# Changing a minibinder against UPF0250 protein A3750_11780

The target is UPF0250 protein A3750_11780 from an unclassified Oleiphilus.

Target sequence: MADVPELEFPCHYPIKVICSNAPEVGEVVGAIVSEHAPGFDRDSIVAQESKNGNFVSLRISFQATDREQLDAMHKAITSVSHVKMVI

Starting binder: MSFKGMTEKELEKAIKEIVADFTKSMSPKEFKKFVKEEFKIFKGKESIEAKKYLKVLKRILKKLQ

Backbone model:
């Protein structure tokens, strides 16, 4: 059997959301995470601007409860126009 | 196809641009520490984006050595 580790839910799940530098993007992404991950603390998001100010990196960790939640959250975040990538 | 319909080459190019913009002011020592922390966090994630991200970081690190 391949050694593919399966996530054991619930777990802490880290993502890095790369956005164009727009004033509201952190709040929009944070609202999406709160909608999909109950109990998420929006003040826990760590935002860092790139050196030239072209991008903002949002470090987010949330309680992942199941694969369907992860998939739905990913789809919602990637639909935001200023989101360039989710790592 | 990957994120938003990008080919793997297009995705890798986008990741390189993003990484360069965040890291170009780092000294080699700062960059090495950054890469170590990023691997700790993202190693084992299954997404093509995470895999390509770590690959790009490792490639840049090799050029500094």
């Amino acid at each position: 059997m391949a050694d593919v580790p399966e996530l054991e839910f619930p777990c802490h799940y880290p993502i890095k959301v790369i956005c164009s530098n727009a004033p509201e993007v952190g709040e929009v992404v944070g609202a999406i995470v709160s909608e999909h991950a109950p109990g998420f603390d929006r003040d826990s998001i760590v935002a860092q601007e790139s050196k030239n100010g072209n991008f903002v990196s949002l470090r987010i960790s949330f309680q992942a409860t199941d694969r369907e939640q992860l998939d739905a959250m990913h789809k919602a975040i990637t639909s935001v126009s200023h989101v360039k990538m989710v790592i | 196809m990957s994120f938003k319909g990008m080919t793997e080459k297009e995705l890798e190019k986008a990741i390189k641009e993003i990484v360069a913009d965040f890291t170009k002011s780092m000294s080699p020592k700062e960059f090495k520490k950054f890469v170590k922390e990023e691997f700790k966090i993202f190693k084992g994630k299954e997404s093509i984006e995470a895999k390509k991200y770590l690959k790009v970081l490792k490639r840049i690190l090799k050029k500094l050595q």

Every structure and binding outcome here comes from prediction, not measurement.

## Methionine in place of Phe22, aspartate in place of Phe42

What happens when two binder helices each lose a ring? The modelled interaction gets much weaker, with no reliable placement. The parent's Phe22 lies against target Phe55 and Ser57, and its Phe42 against target Ile15, Lys16 and Ile87. Burying aspartate there is probably costly, though either change could be responsible.

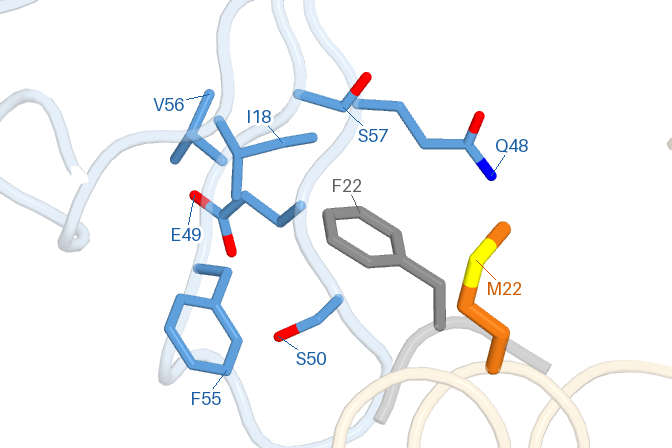
Methionine (orange) in place of Phe22 (gray), overlaid on the parent pose, with target Phe55 and Ser57 (blue). These views use one predicted model apiece and draw its polar contacts as dashes; the text follows the consensus of the predictions, so the two can differ.

## Alanine in place of Ile41, arginine in place of Glu49

How does a trimmed second helix fare with a charge reversal in the third? The modelled interaction weakens. Binder position 41 trades target Pro14 for Arg59, while Arg49 leaves target Met85 for Ile87 and the Val86 backbone. Losses elsewhere, including binder Ile18's contact with target Phe55, may outweigh the gains.

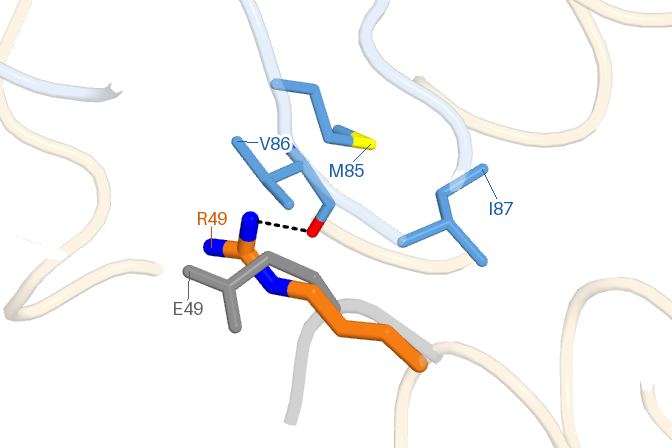
Arginine in place of Glu49, with target Met85, Val86 and Ile87.

## Tryptophan in place of Phe3, serine in place of Glu38

What about a larger ring and one acid fewer? The modelled interaction is far weaker, and the pose uncertain. In the parent's opening loop, Phe3 rests on target Thr78, Lys84 and Met85. Tryptophan may fit poorly there, and serine cannot reproduce the second helix's salt bridge to target Lys16.

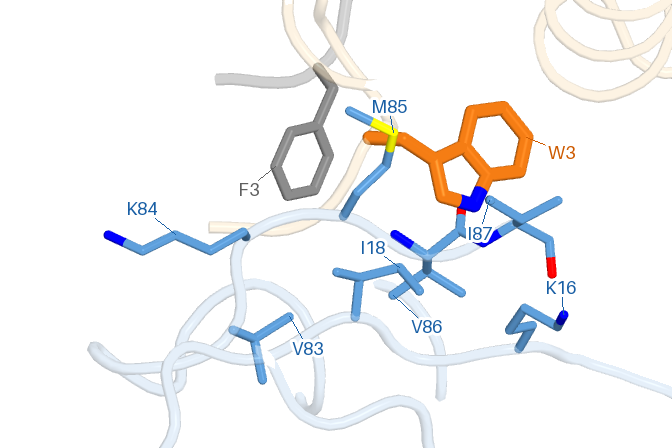
Tryptophan in place of Phe3, overlaid on the parent pose, with target Lys84 and Met85.

## Threonine in place of Ser25, glycine in place of Ala50

Do single methyl groups matter? Here the modelled interaction gets weaker. Binder loop position 25 now only grazes target Lys51, while position 50 still just brushes target Ile87. Glycine may also destabilize the third helix.

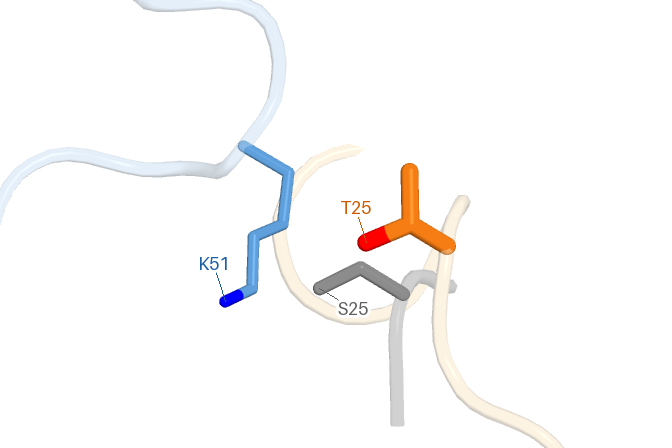
Threonine in place of Ser25, with target Lys51.

## Glycine in place of Phe3, methionine in place of Glu38

Suppose the ring disappears and the acid turns nonpolar? The modelled interaction weakens sharply, leaving no trustworthy pose. Glycine has no side chain to cover target Met85, and methionine no charge to pair with target Lys16.

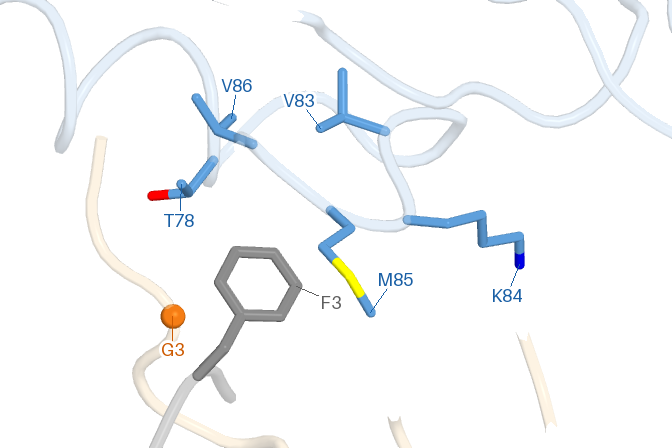
Glycine in place of Phe3, overlaid on the parent pose, with target Thr78, Lys84 and Met85.

## Arginine in place of Glu38, threonine in place of Ile41

What follows when both changes fall in the second helix? A much weaker modelled interaction, in a different pose. Binder Arg38 meets target Tyr13, Pro14 and Ile87 instead of Lys16, possibly avoiding its like charge. Binder Thr41 loses the packing against target Pro14.

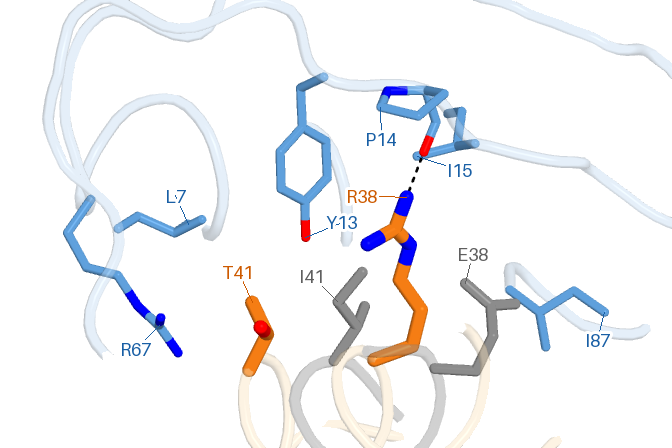
Arginine in place of Glu38 and threonine in place of Ile41, with the parent overlaid on the new pose, near target Tyr13 and Pro14.

## Valine in place of Ile18, lysine in place of Tyr53

How does less hydrophobic bulk play out? This candidate's modelled interaction is far weaker, its placement doubtful. The parent's Ile18 touches target Ile18, Phe55 and Met85, and its Tyr53 covers target Ile87. Shorter or charged side chains plausibly suit these nonpolar surfaces less.

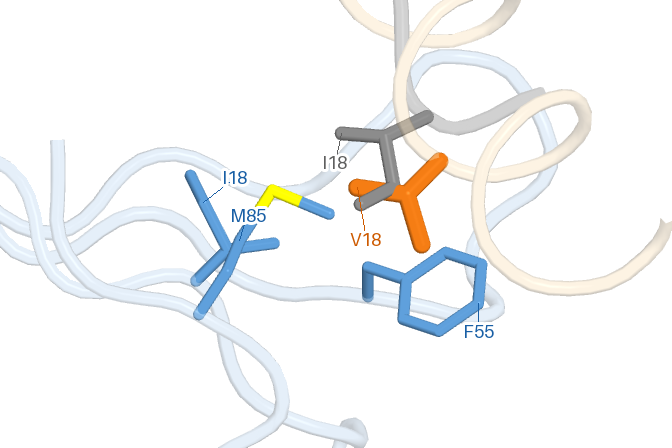
Valine in place of binder Ile18, with target Ile18, Phe55 and Met85.

## Leucine in place of Lys24, arginine in place of Ala50

What if a positive charge moves from a loop to the third helix? The modelled interaction gets much weaker. Leucine touches target Lys51 and arginine hydrogen-bonds to the target's Val86 backbone, but the pose shifts, perhaps to accommodate arginine. Binder Phe42 loses target Lys16, and binder Lys45 loses target Tyr13 and Pro14.

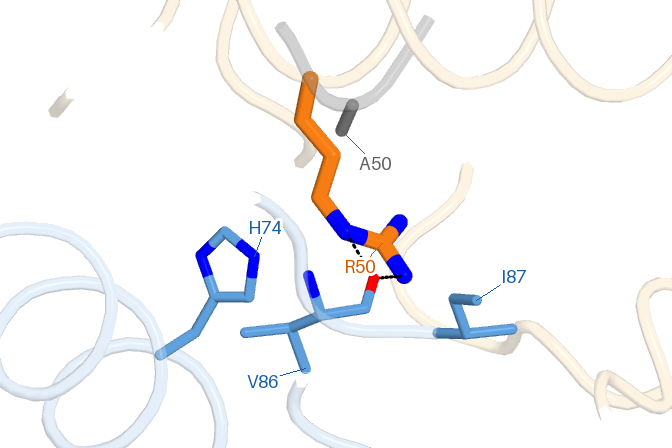
Arginine in place of Ala50, with the parent overlaid on the new pose, near target Val86 and Ile87.

## Alanine in place of Asp21, tyrosine in place of Glu38

And if two acids become neutral? The modelled interaction weakens greatly, without a dependable pose. Alanine cannot make binder Asp21's side-chain hydrogen bonds to target Ser50 and Asn52, nor tyrosine the salt bridge to target Lys16.

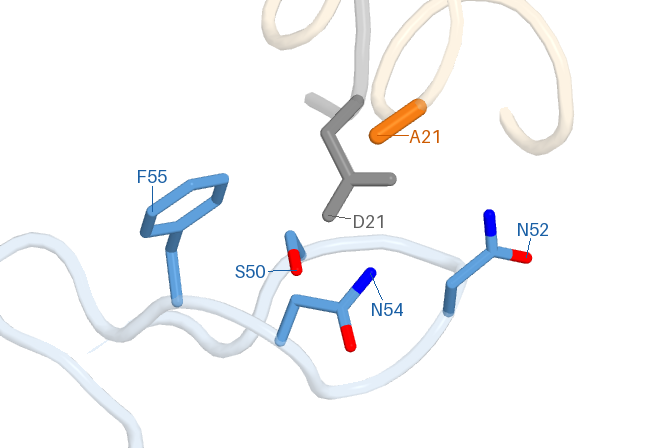
Alanine in place of Asp21, overlaid on the parent pose, with target Ser50 and Asn52.

## Leucine in place of Asp21, isoleucine in place of Phe22

How do two aliphatic neighbors suit the first helix? They leave the modelled interaction far weaker and the pose unresolved. The parent pair offers hydrogen bonds to the target's Ser50 loop and a ring to its adjoining strand, roles these replacements probably cannot fill.

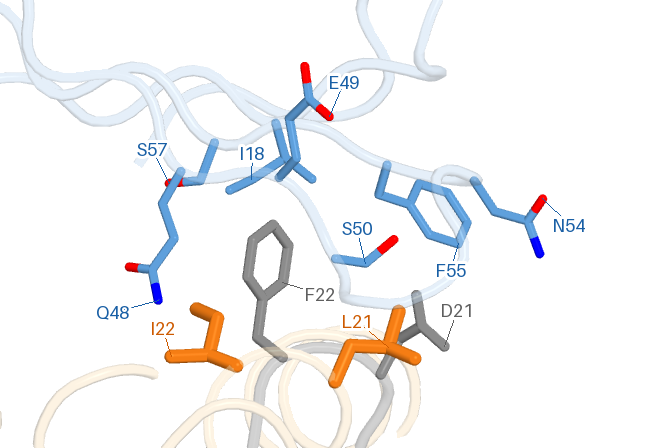
Leucine in place of Asp21 and isoleucine in place of Phe22, with target Ser50, Phe55 and Ser57.

## Tyrosine in place of Phe3, leucine in place of Ala14

What do an added hydroxyl and a bulkier first helix bring? The modelled interaction gets stronger. Tyrosine stays against target Met85 and hydrogen-bonds to the Val86 backbone, while leucine only skims target Lys84. Binder Glu49 also gains a hydrogen bond to target His74, so the benefit may be partly indirect. Both changes enter the parent sequence.

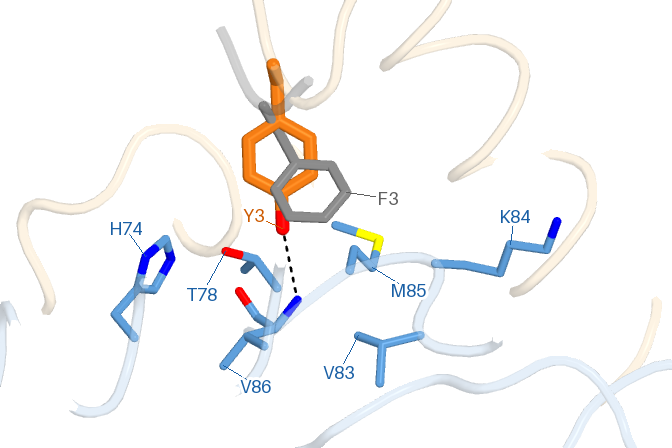
Tyrosine in place of Phe3, with target Met85 and Val86.

## Leucine in place of both Lys16 and Phe42

Which way do two more leucines take the binder? Toward a stronger modelled interaction. Binder position 16 has no lasting target contact either way, and position 42 keeps target Ile87 but loses Ile15 and Lys16. Those contacts do not explain the gain, although binder Tyr53 now reaches target Met85. Both changes carry forward.

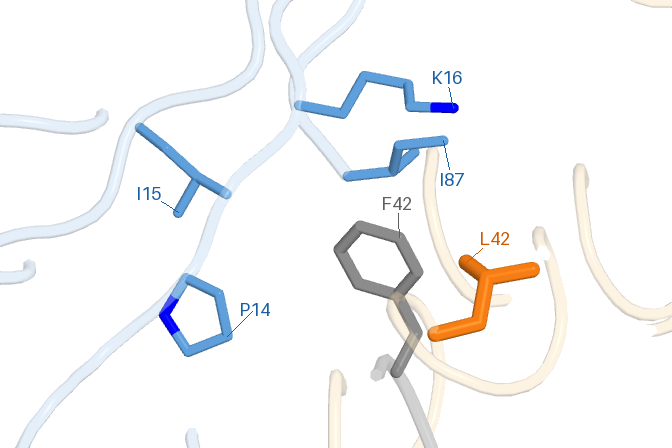
Leucine in place of Phe42, with target Ile15, Lys16 and Ile87.

## Tryptophan in place of Phe22, alanine in place of Glu38

What if one side chain grows while another shrinks? The modelled interaction becomes much weaker, with no convincing placement. Tryptophan may crowd the site around target Phe55 and Ser57, while alanine removes the charge that pairs with target Lys16.

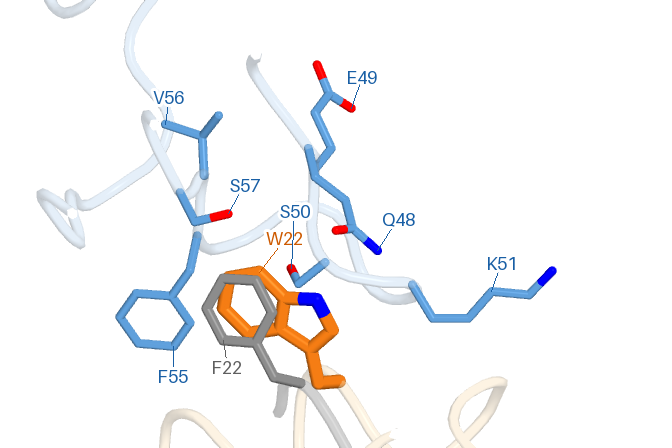
Tryptophan in place of Phe22, with target Ser50, Phe55 and Ser57.

## Leucine in place of Tyr3, serine in place of Glu49

How does a candidate with two smaller side chains do? Its modelled interaction is far weaker. Leucine lacks tyrosine's steady contacts with target Thr78, Lys84 and Met85. Serine still touches target Met85 but seems too short for glutamate's hydrogen bonds to target His74 and Val86.

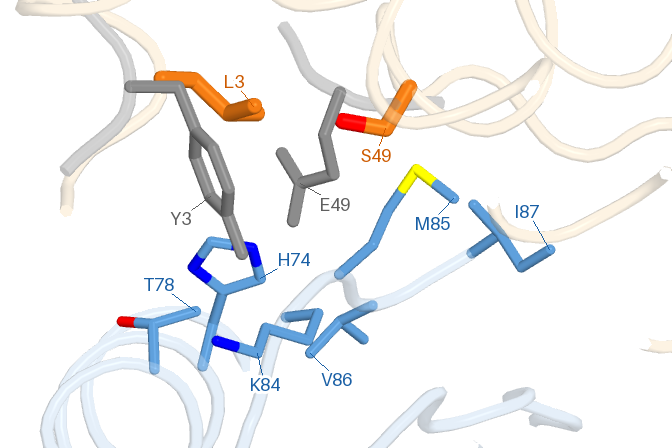
Leucine in place of Tyr3 and serine in place of Glu49, with target His74, Lys84 and Met85.

## Proline in place of Lys24, arginine in place of Glu46

What comes of altering both connecting loops? The modelled interaction strengthens. Proline stays against target Lys51 and Asn52, giving up a hydrogen bond but perhaps stiffening the loop. Binder position 46 moves from target Asp3 and Pro5 to Val4 and forms a salt bridge with target Asp71, which may offset repulsion from target Arg67. The parent sequence takes both changes.

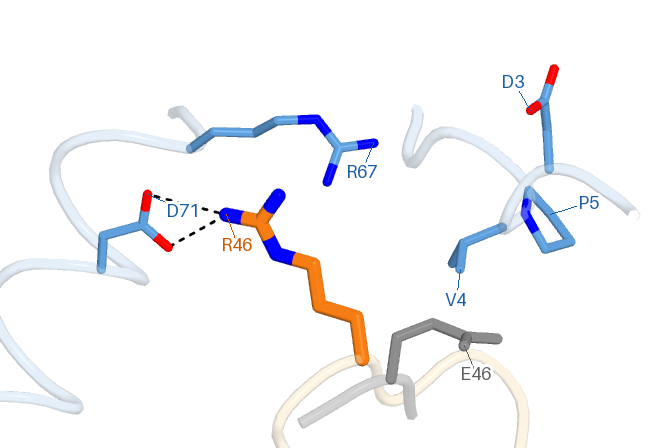
Arginine in place of Glu46, with target Val4, Arg67 and Asp71.

## Isoleucine in place of Glu17, aspartate in place of Gly44

Suppose an acid moves from the first helix to a loop? The modelled interaction gets weaker. Where the old residues make only glancing contacts, isoleucine meets target Phe55 and aspartate meets target Pro5. However, binder Ile41 loses target Pro14 and Ile15, possibly because its neighboring loop needs glycine's flexibility.

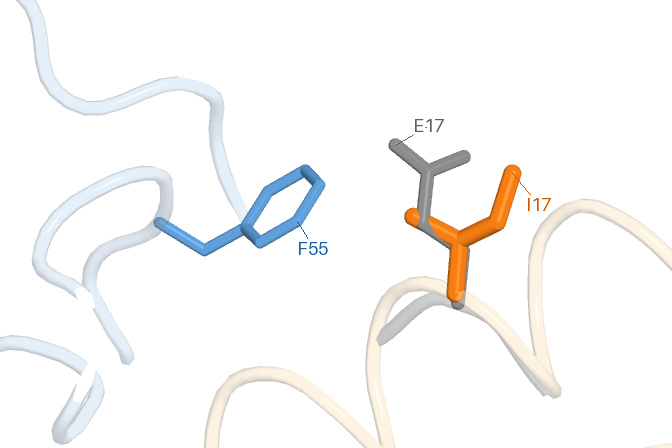
Isoleucine in place of Glu17, with target Phe55.

## Methionine in place of Lys4, lysine in place of Glu37

What does removing one lysine and adding another do? It makes the modelled interaction much weaker. Methionine rests on target Thr78 and Lys84 but loses lysine's hydrogen bonds to the target backbone at Thr78 and Val83. Binder Tyr3 also lets go of target Lys84. Binder position 37 has no stable target contact before or after, though it could act indirectly.

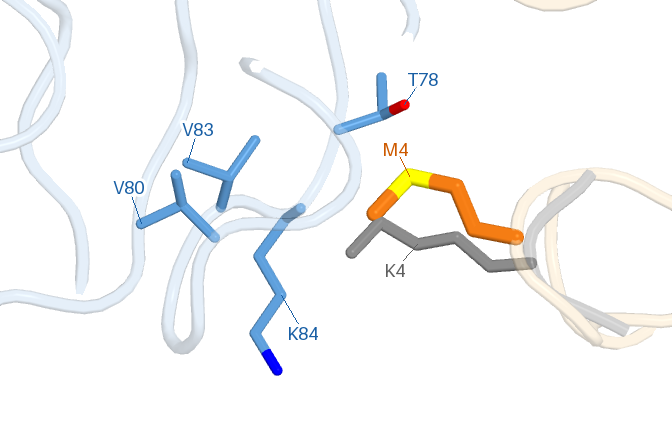
Methionine in place of Lys4, with target Thr78, Val83 and Lys84.

## What does this target want from a binder?

The best candidate combines Tyr3, Leu14, Leu16, Pro24, Leu42 and Arg46, and its modelled interaction is far stronger than the starting binder's, with a confidently predicted interface.

Final sequence: MSYKGMTEKELEKLILEIVADFTPSMSPKEFKKFVKEEFKILKGKRSIEAKKYLKVLKRILKKLQ

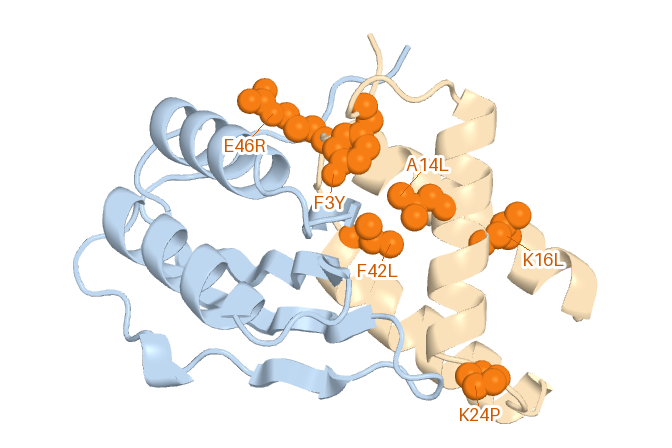
The final complex, with the target pale blue, the binder pale orange and changed side chains as orange spheres.

The predictions favor nonpolar cover for the target's strands: binder Ile15 and Ile18 on target Met85, binder Ile18 and Phe22 on target Phe55, and binder Ile41, Leu42 and Tyr53 on target Ile87. They favor a single aromatic ring at binder position 3, whereas leucine suffices at 42.

Around that core they favor polar partners. Binder Lys4 and Lys45 hydrogen-bond to the target backbone, and binder Asp21, Glu38, Arg46 and Glu49 meet target Ser50, Lys16, Asp71 and His74, respectively.

The predictions discourage replacing binder Lys4, Asp21, Phe22, Glu38 or Glu49, shortening Ile18 or Ile41, putting charges at 42 or 53, and exchanging Ala50 for glycine or arginine. Because every candidate pairs two changes, each preference at a single position remains an inference.